Student: How does a nanobody grip a helical surface where greasy methionine and valine side chains sit among polar asparagines and glutamines? The target is the zinc chelation protein SecC from Gammaproteobacteria, possibly just one domain of it.

Target sequence: MTPDAIDSDVKKLIELLGTNTMPVYLDVKPEPYSQVVGCFPAVKEKISRDGGTQELGWQIWKTDIIVEAEFHAVWKSPDGKLIDITPKQISVPRILFLPAPGEKYNGSQVDNIRINITQNRLVDDFVEISKAIFRIENKGDRAFEYELKLNGQEAHIHETLNQMKTALYVMIMQGLSRNSPCFCQSGKKYKHCHGNKLDKALNRI

Starting nanobody: DVQLQASGGGSVQAGGSLRLSCVASQNISKFFLMGWYRQVPGSQRERVALIFQNITAYAGSVEGRFTISRDNAKNSIYLQMNNLKPEDSAVYYCRAENFREYWGQGTQVTVSS

Tutor: It has to cover nonpolar groups without stranding polar ones away from water. Every structure and outcome we discuss is computed, and none is measured. Numbering runs sequentially along each chain, without an antibody scheme.

Student: The starting design is the current lead, and its Ala57, in CDR2, rests on the target's Met173. What is the net effect of Ala57→Glu on binding?

Tutor: A large predicted loss. The mutant has no reliable bound arrangement. A longer, charged side chain probably fits poorly against methionine.

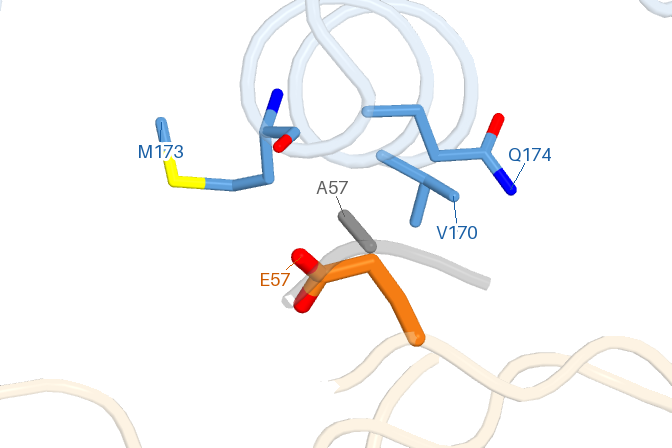
Ala57→Glu near the target's Val170, Met173 and Gln174, with the old side chain gray, the new one orange and target residues blue. The close-ups each come from a single predicted structure, whose polar contacts are dashed; only those that persist from model to model count as bonds in the text.

Student: The binder's Asn54, also in CDR2, only grazes the target's Gln185. Any benefit from Asn54→Thr?

Tutor: No predicted benefit, and no harm. Threonine hydrogen-bonds to Gln185, but the binder's Gln44 loses its bond to the target's Thr2 backbone, and its Trp103 leaves the target's Ile90. These changes may cancel. Asparagine stays.

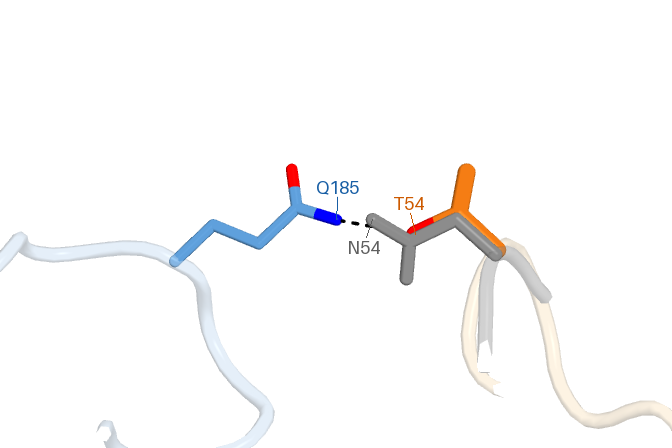
Asn54→Thr beside the target's Gln185.

Student: In CDR2, Leu50 touches the target's Tyr169, and Ile55 its Val170. Is Leu50→Tyr/Ile55→Tyr an improvement or a regression?

Tutor: A severe regression in modelled binding, with no dependable placement. The aromatic rings may crowd the helix, though neither edit can be blamed alone.

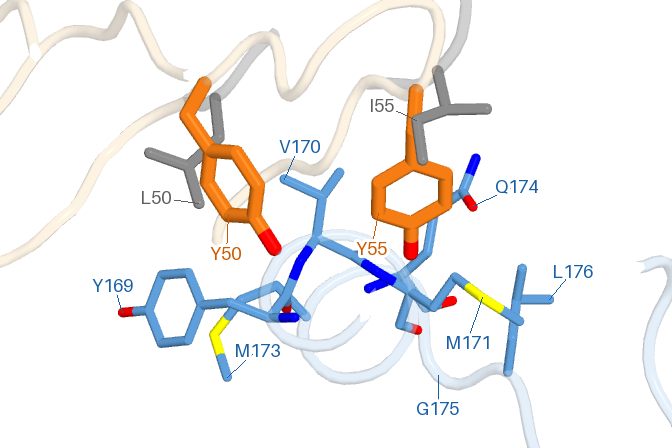
Leu50→Tyr/Ile55→Tyr laid onto the earlier design's pose, near the target's Tyr169, Val170, Met173 and Gln174.

Student: In CDR1, Phe32 lies against the target's Glu159, Asn162, Gln163 and Thr166, while Leu33 meets Thr166. What is the net effect of Phe32→Leu/Leu33→Phe?

Tutor: A large computed loss, and the complex becomes uncertain. The swap preserves composition, so where the bulk sits seems to matter. This mutant cannot tell us which position objects.

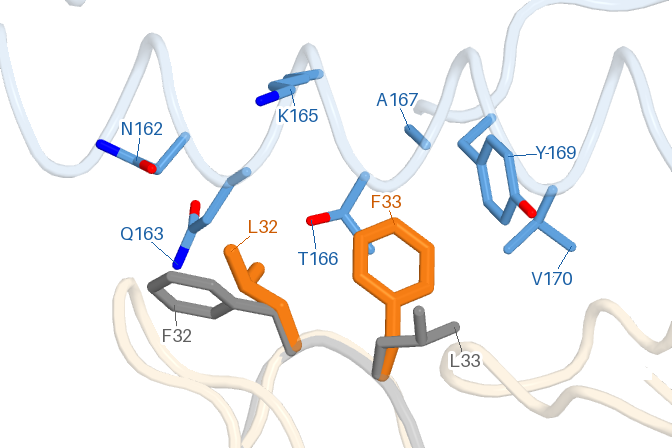
Phe32→Leu/Leu33→Phe laid onto the earlier design's pose, near the target's Asn162, Gln163, Thr166 and Tyr169.

Student: Back to the binder's Ala57, against the target's Met173. Does Ala57→Thr bring any benefit?

Tutor: None. It is a predicted liability, milder than glutamate, again without a trustworthy pose. Threonine is neutral, so charge cannot be the whole problem here. Space may be tight.

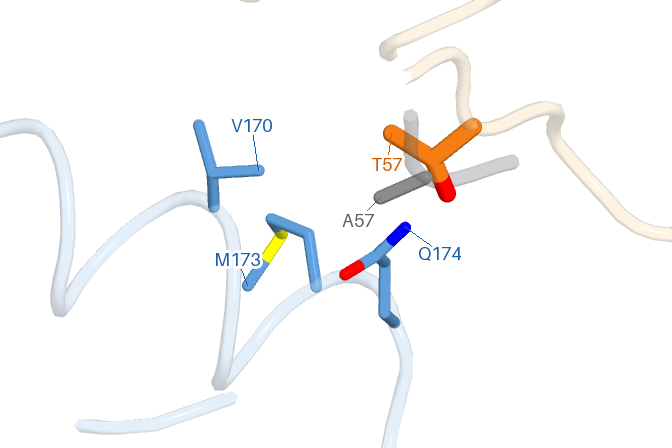
Ala57→Thr near the target's Val170, Met173 and Gln174.

Student: In CDR3, Phe99 contacts the target's His158, Glu159 and Asn162, and the backbone of Glu101 hydrogen-bonds to its Gln89. Is Phe99→Tyr/Glu101→Asp an improvement or a regression?

Tutor: A predicted improvement, and it becomes the current lead. Tyr99 keeps His158 and Asn162 but leaves Glu159, while Asp101 keeps the backbone bond. Elsewhere, the binder's Leu33 reaches the target's Tyr169, and its Phe52 reaches Gln163. The nanobody may settle more closely onto the helix, but the credit belongs to the pair.

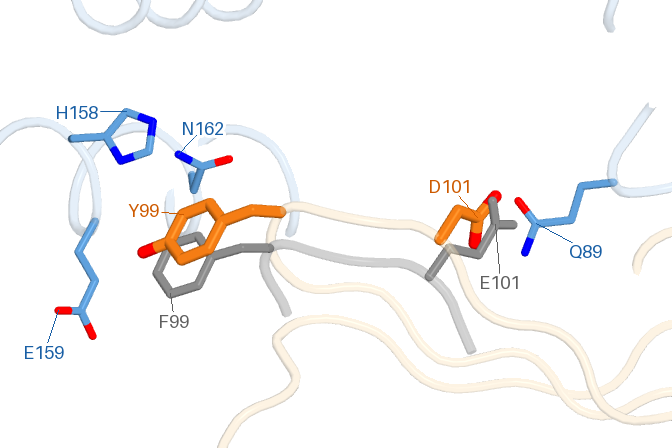
Phe99→Tyr/Glu101→Asp with the target's Gln89, His158, Glu159 and Asn162.

Student: The binder's Phe32 still spans the target's Glu159, Asn162, Gln163 and Thr166. What is the net effect of Phe32→Leu alone?

Tutor: A gain in predicted binding, so it joins the current lead. Leucine gives up Glu159 and keeps the rest, and the binder's Asp101 loses its bond to Gln89. Those losses don't explain the gain. Perhaps a smaller side chain sits more comfortably on this polar stretch.

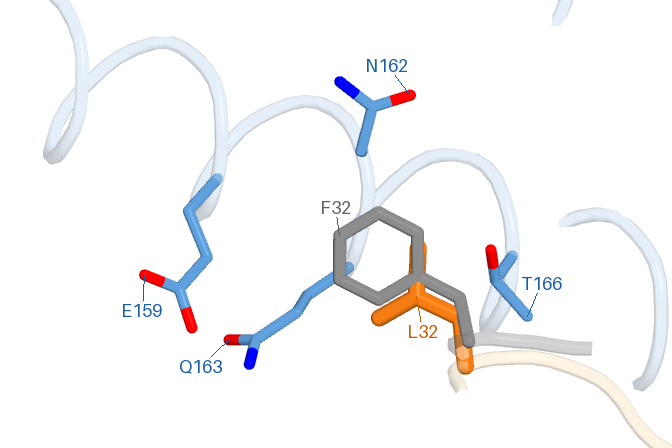
Phe32→Leu with the target's Glu159, Asn162, Gln163 and Thr166.

Student: Next door, Leu33 touches the target's Thr166 and Tyr169. Any benefit from Leu33→Phe?

Tutor: None. Modelled binding falls sharply, and no convincing complex emerges. A rigid ring probably does not fit there. That also points to position 33 as the trouble in the earlier swap.

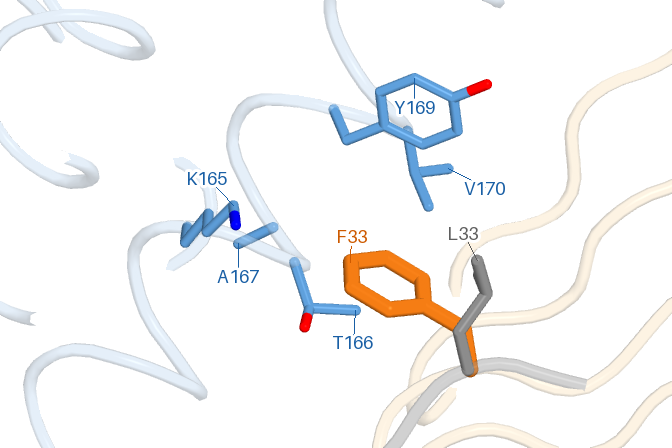
Leu33→Phe laid onto the earlier design's pose, near the target's Thr166, Tyr169 and Val170.

Student: With the binder's Leu33 on Thr166 and Tyr169, and its Ile55 on the target's Ala167 and Val170, is Leu33→Gln/Ile55→Val an improvement or a regression?

Tutor: A major predicted regression, leaving the binding geometry unresolved. Glutamine brings an amide into a nonpolar contact, and valine shortens the reach toward the helix. Either could be responsible.

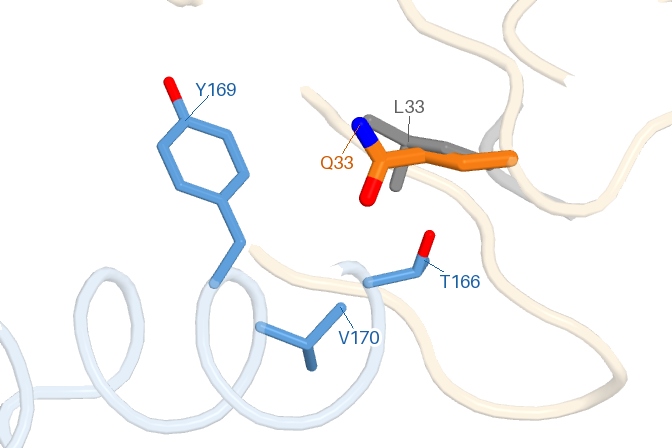
The Leu33→Gln edit near the target's Thr166, Tyr169 and Val170.

Student: Leu32 meets the target's Asn162, Gln163 and Thr166, and Ala57 now touches both its Met173 and Gln174. What is the net effect of Leu32→Asp/Ala57→Met?

Tutor: A large expected loss, with no reliable pose. Aspartate may be costly to strip of water, and methionine may overfill the space at 57. Their effects cannot be separated.

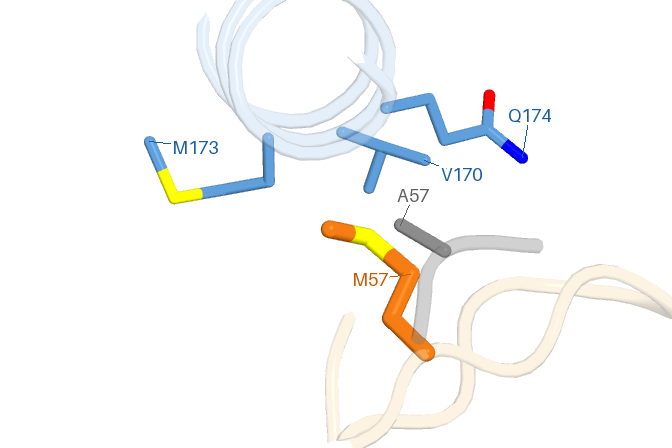
The Ala57→Met edit near the target's Val170, Met173 and Gln174.

Student: The binder's Leu50 lies against the target's Tyr169 and Met173. Any benefit from Leu50→Val?

Tutor: None. It is a serious computed liability, and the nanobody has no clear placement. Valine is still nonpolar, but it is shorter and branches nearer the backbone, so it probably cannot span those residues as leucine does.

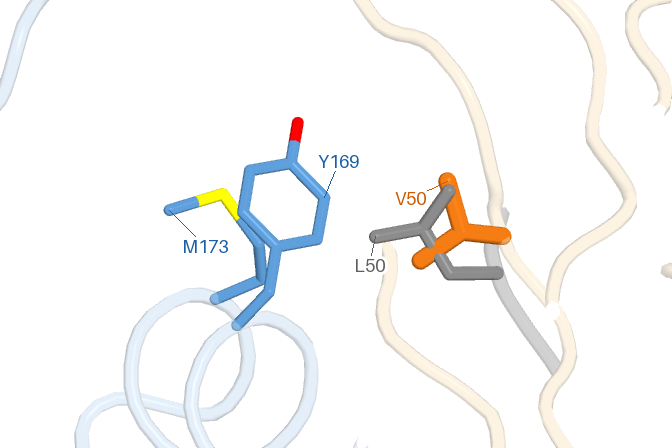
Leu50→Val with the target's Tyr169 and Met173.

Student: In the current lead, Asn54 hydrogen-bonds to the target's Gln185. Is Asn54→Gly an improvement or a regression?

Tutor: A predicted regression. Glycine makes no lasting contact with the target. Losing the polar side chain may matter, as may the extra flexibility glycine gives the loop.

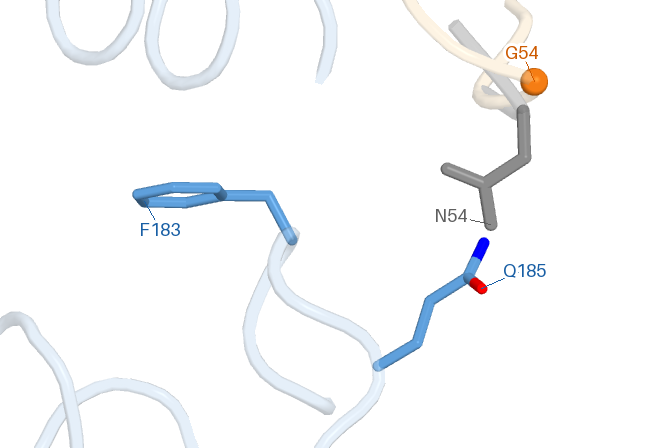
Asn54→Gly near the target's Phe183 and Gln185.

Student: The binder's Ile55 sits on the target's Ala167 and Val170. What is the net effect of Ile55→Asp?

Tutor: A steep loss in modelled binding, without a credible bound arrangement. Those hydrocarbon side chains offer a carboxylate nothing to replace its water, which is the likely cost.

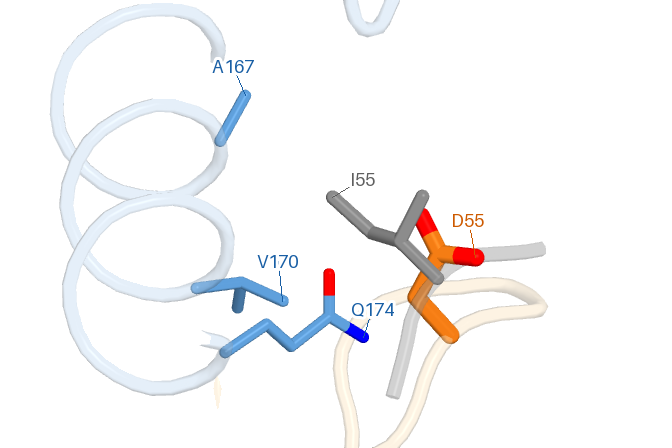
Ile55→Asp near the target's Ala167, Val170 and Gln174.

Student: Take the binder's Leu33, on Thr166 and Tyr169, together with its Ala57, on Met173 and Gln174. Any benefit from Leu33→Met/Ala57→His?

Tutor: None. Predicted binding is much weaker and the pose is uncertain. Histidine fits the suspicion that 57 has little room, so we cannot say whether methionine alone would be tolerated at 33.

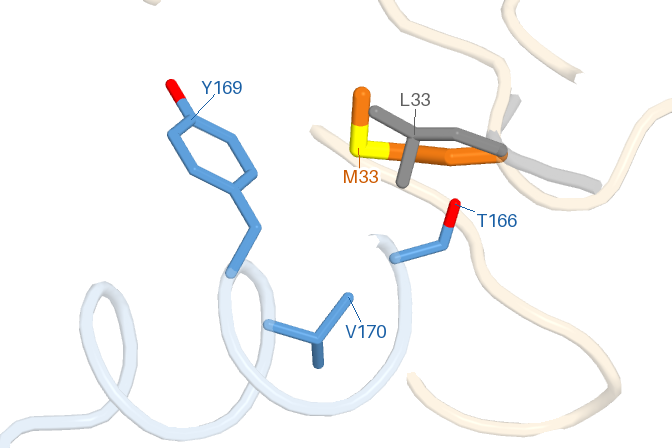
The Leu33→Met edit near the target's Thr166, Tyr169 and Val170.

Student: The backbone of the binder's Thr56 hydrogen-bonds to the target's Gln174, and Ala57 touches Met173 and Gln174. Is Thr56→Lys/Ala57→Ser an improvement or a regression?

Tutor: A large computed regression. Yet Lys56 keeps the backbone bond, and Ser57 stays against Met173 and bonds to its backbone, though it no longer touches Gln174. The contacts don't account for so big a drop, and neither edit is isolated. An added hydrogen bond guarantees nothing.

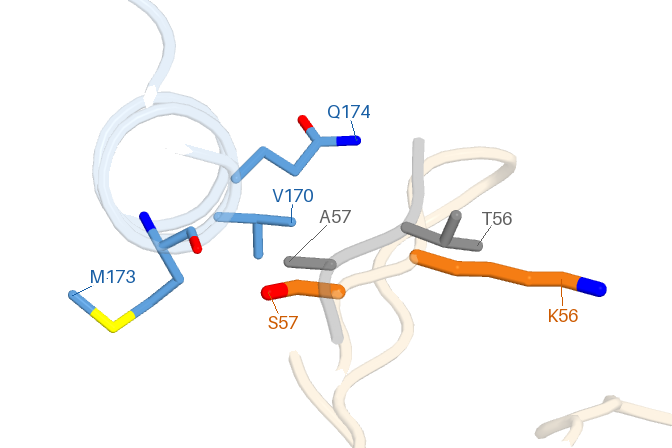
Thr56→Lys/Ala57→Ser with the target's Val170, Met173 and Gln174.

Student: Again the binder's Ile55, on the target's Ala167 and Val170. What is the net effect of Ile55→Met?

Tutor: A large predicted gain, making this mutant the current lead. Methionine keeps those contacts and also reaches the target's Phe183, while the binder's Asp101 regains its backbone bond to Gln89. A long, flexible, nonpolar chain seems able to bridge the helix and the nearby loop, which aspartate or valine would struggle to do and a stiff tyrosine might do awkwardly.

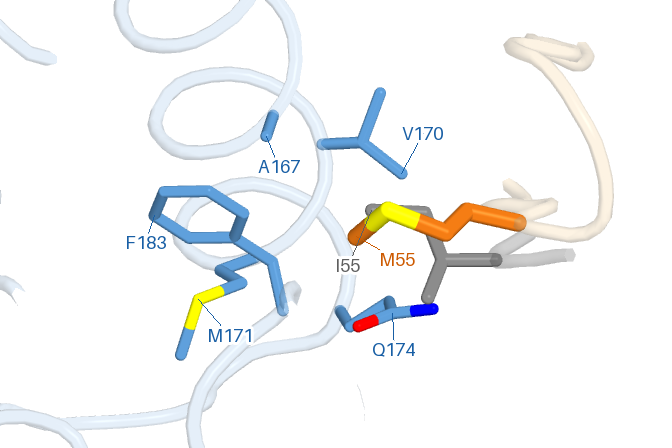
Ile55→Met with the target's Ala167, Val170 and Phe183.

Student: With Met55 in place, the binder's Asn54 just brushes the target's Gln185. Any benefit from Asn54→Thr now?

Tutor: No expected benefit, no harm. Threonine's contact with Gln185 is equally faint, suggesting that either small polar residue serves at this edge. Asparagine stays.

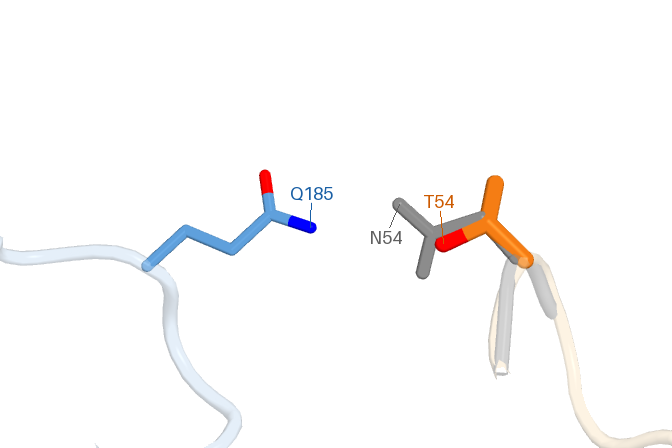
Asn54→Thr beside the target's Gln185, in the design carrying Met55.

Student: Which design comes out best overall?

Tutor: The one carrying Phe32→Leu/Ile55→Met/Phe99→Tyr/Glu101→Asp. It is predicted to bind far better than the start, with a confidently modelled interface.

Final sequence: DVQLQASGGGSVQAGGSLRLSCVASQNISKFLLMGWYRQVPGSQRERVALIFQNMTAYAGSVEGRFTISRDNAKNSIYLQMNNLKPEDSAVYYCRAENYRDYWGQGTQVTVSS

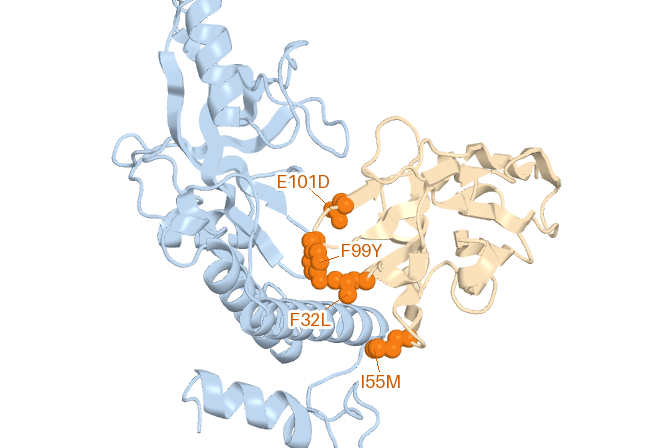
The whole final complex, with the target pale blue, the binder pale orange and side chains that differ from the start as orange spheres.

Student: So what does this target want from a binder?

Tutor: The predictions favor closely fitted nonpolar side chains along the helix from Asn162 to Gln174. On the binder, that means leucine at 32 over Asn162, Gln163 and Thr166, leucine at 33 on Thr166 and Tyr169, and leucine at 50 on Tyr169 and Met173. They also favor methionine at 55, reaching from Ala167 and Val170 to Phe183, and little alanine at 57 against Met173. A small polar residue suits 54, and Tyr99 with Asp101 is favored as a pair.

The binder's Phe52 also lies on the helix, and its framework contributes: Arg47 forms a salt bridge with the target's Asp64 and a hydrogen bond with Tyr169, Gln44 holds the target's N-terminus, and Arg45 and Trp103 meet Ile90. None of these is edited, so their importance is untested. Backbone hydrogen bonds from the binder's Thr56 to Gln174 and Asp101 to Gln89 complete the interface.

The predictions argue against negative charge at 55 or 57, phenylalanine at 33, glycine at 54, shortening 50 to valine, and enlarging 57 even to threonine.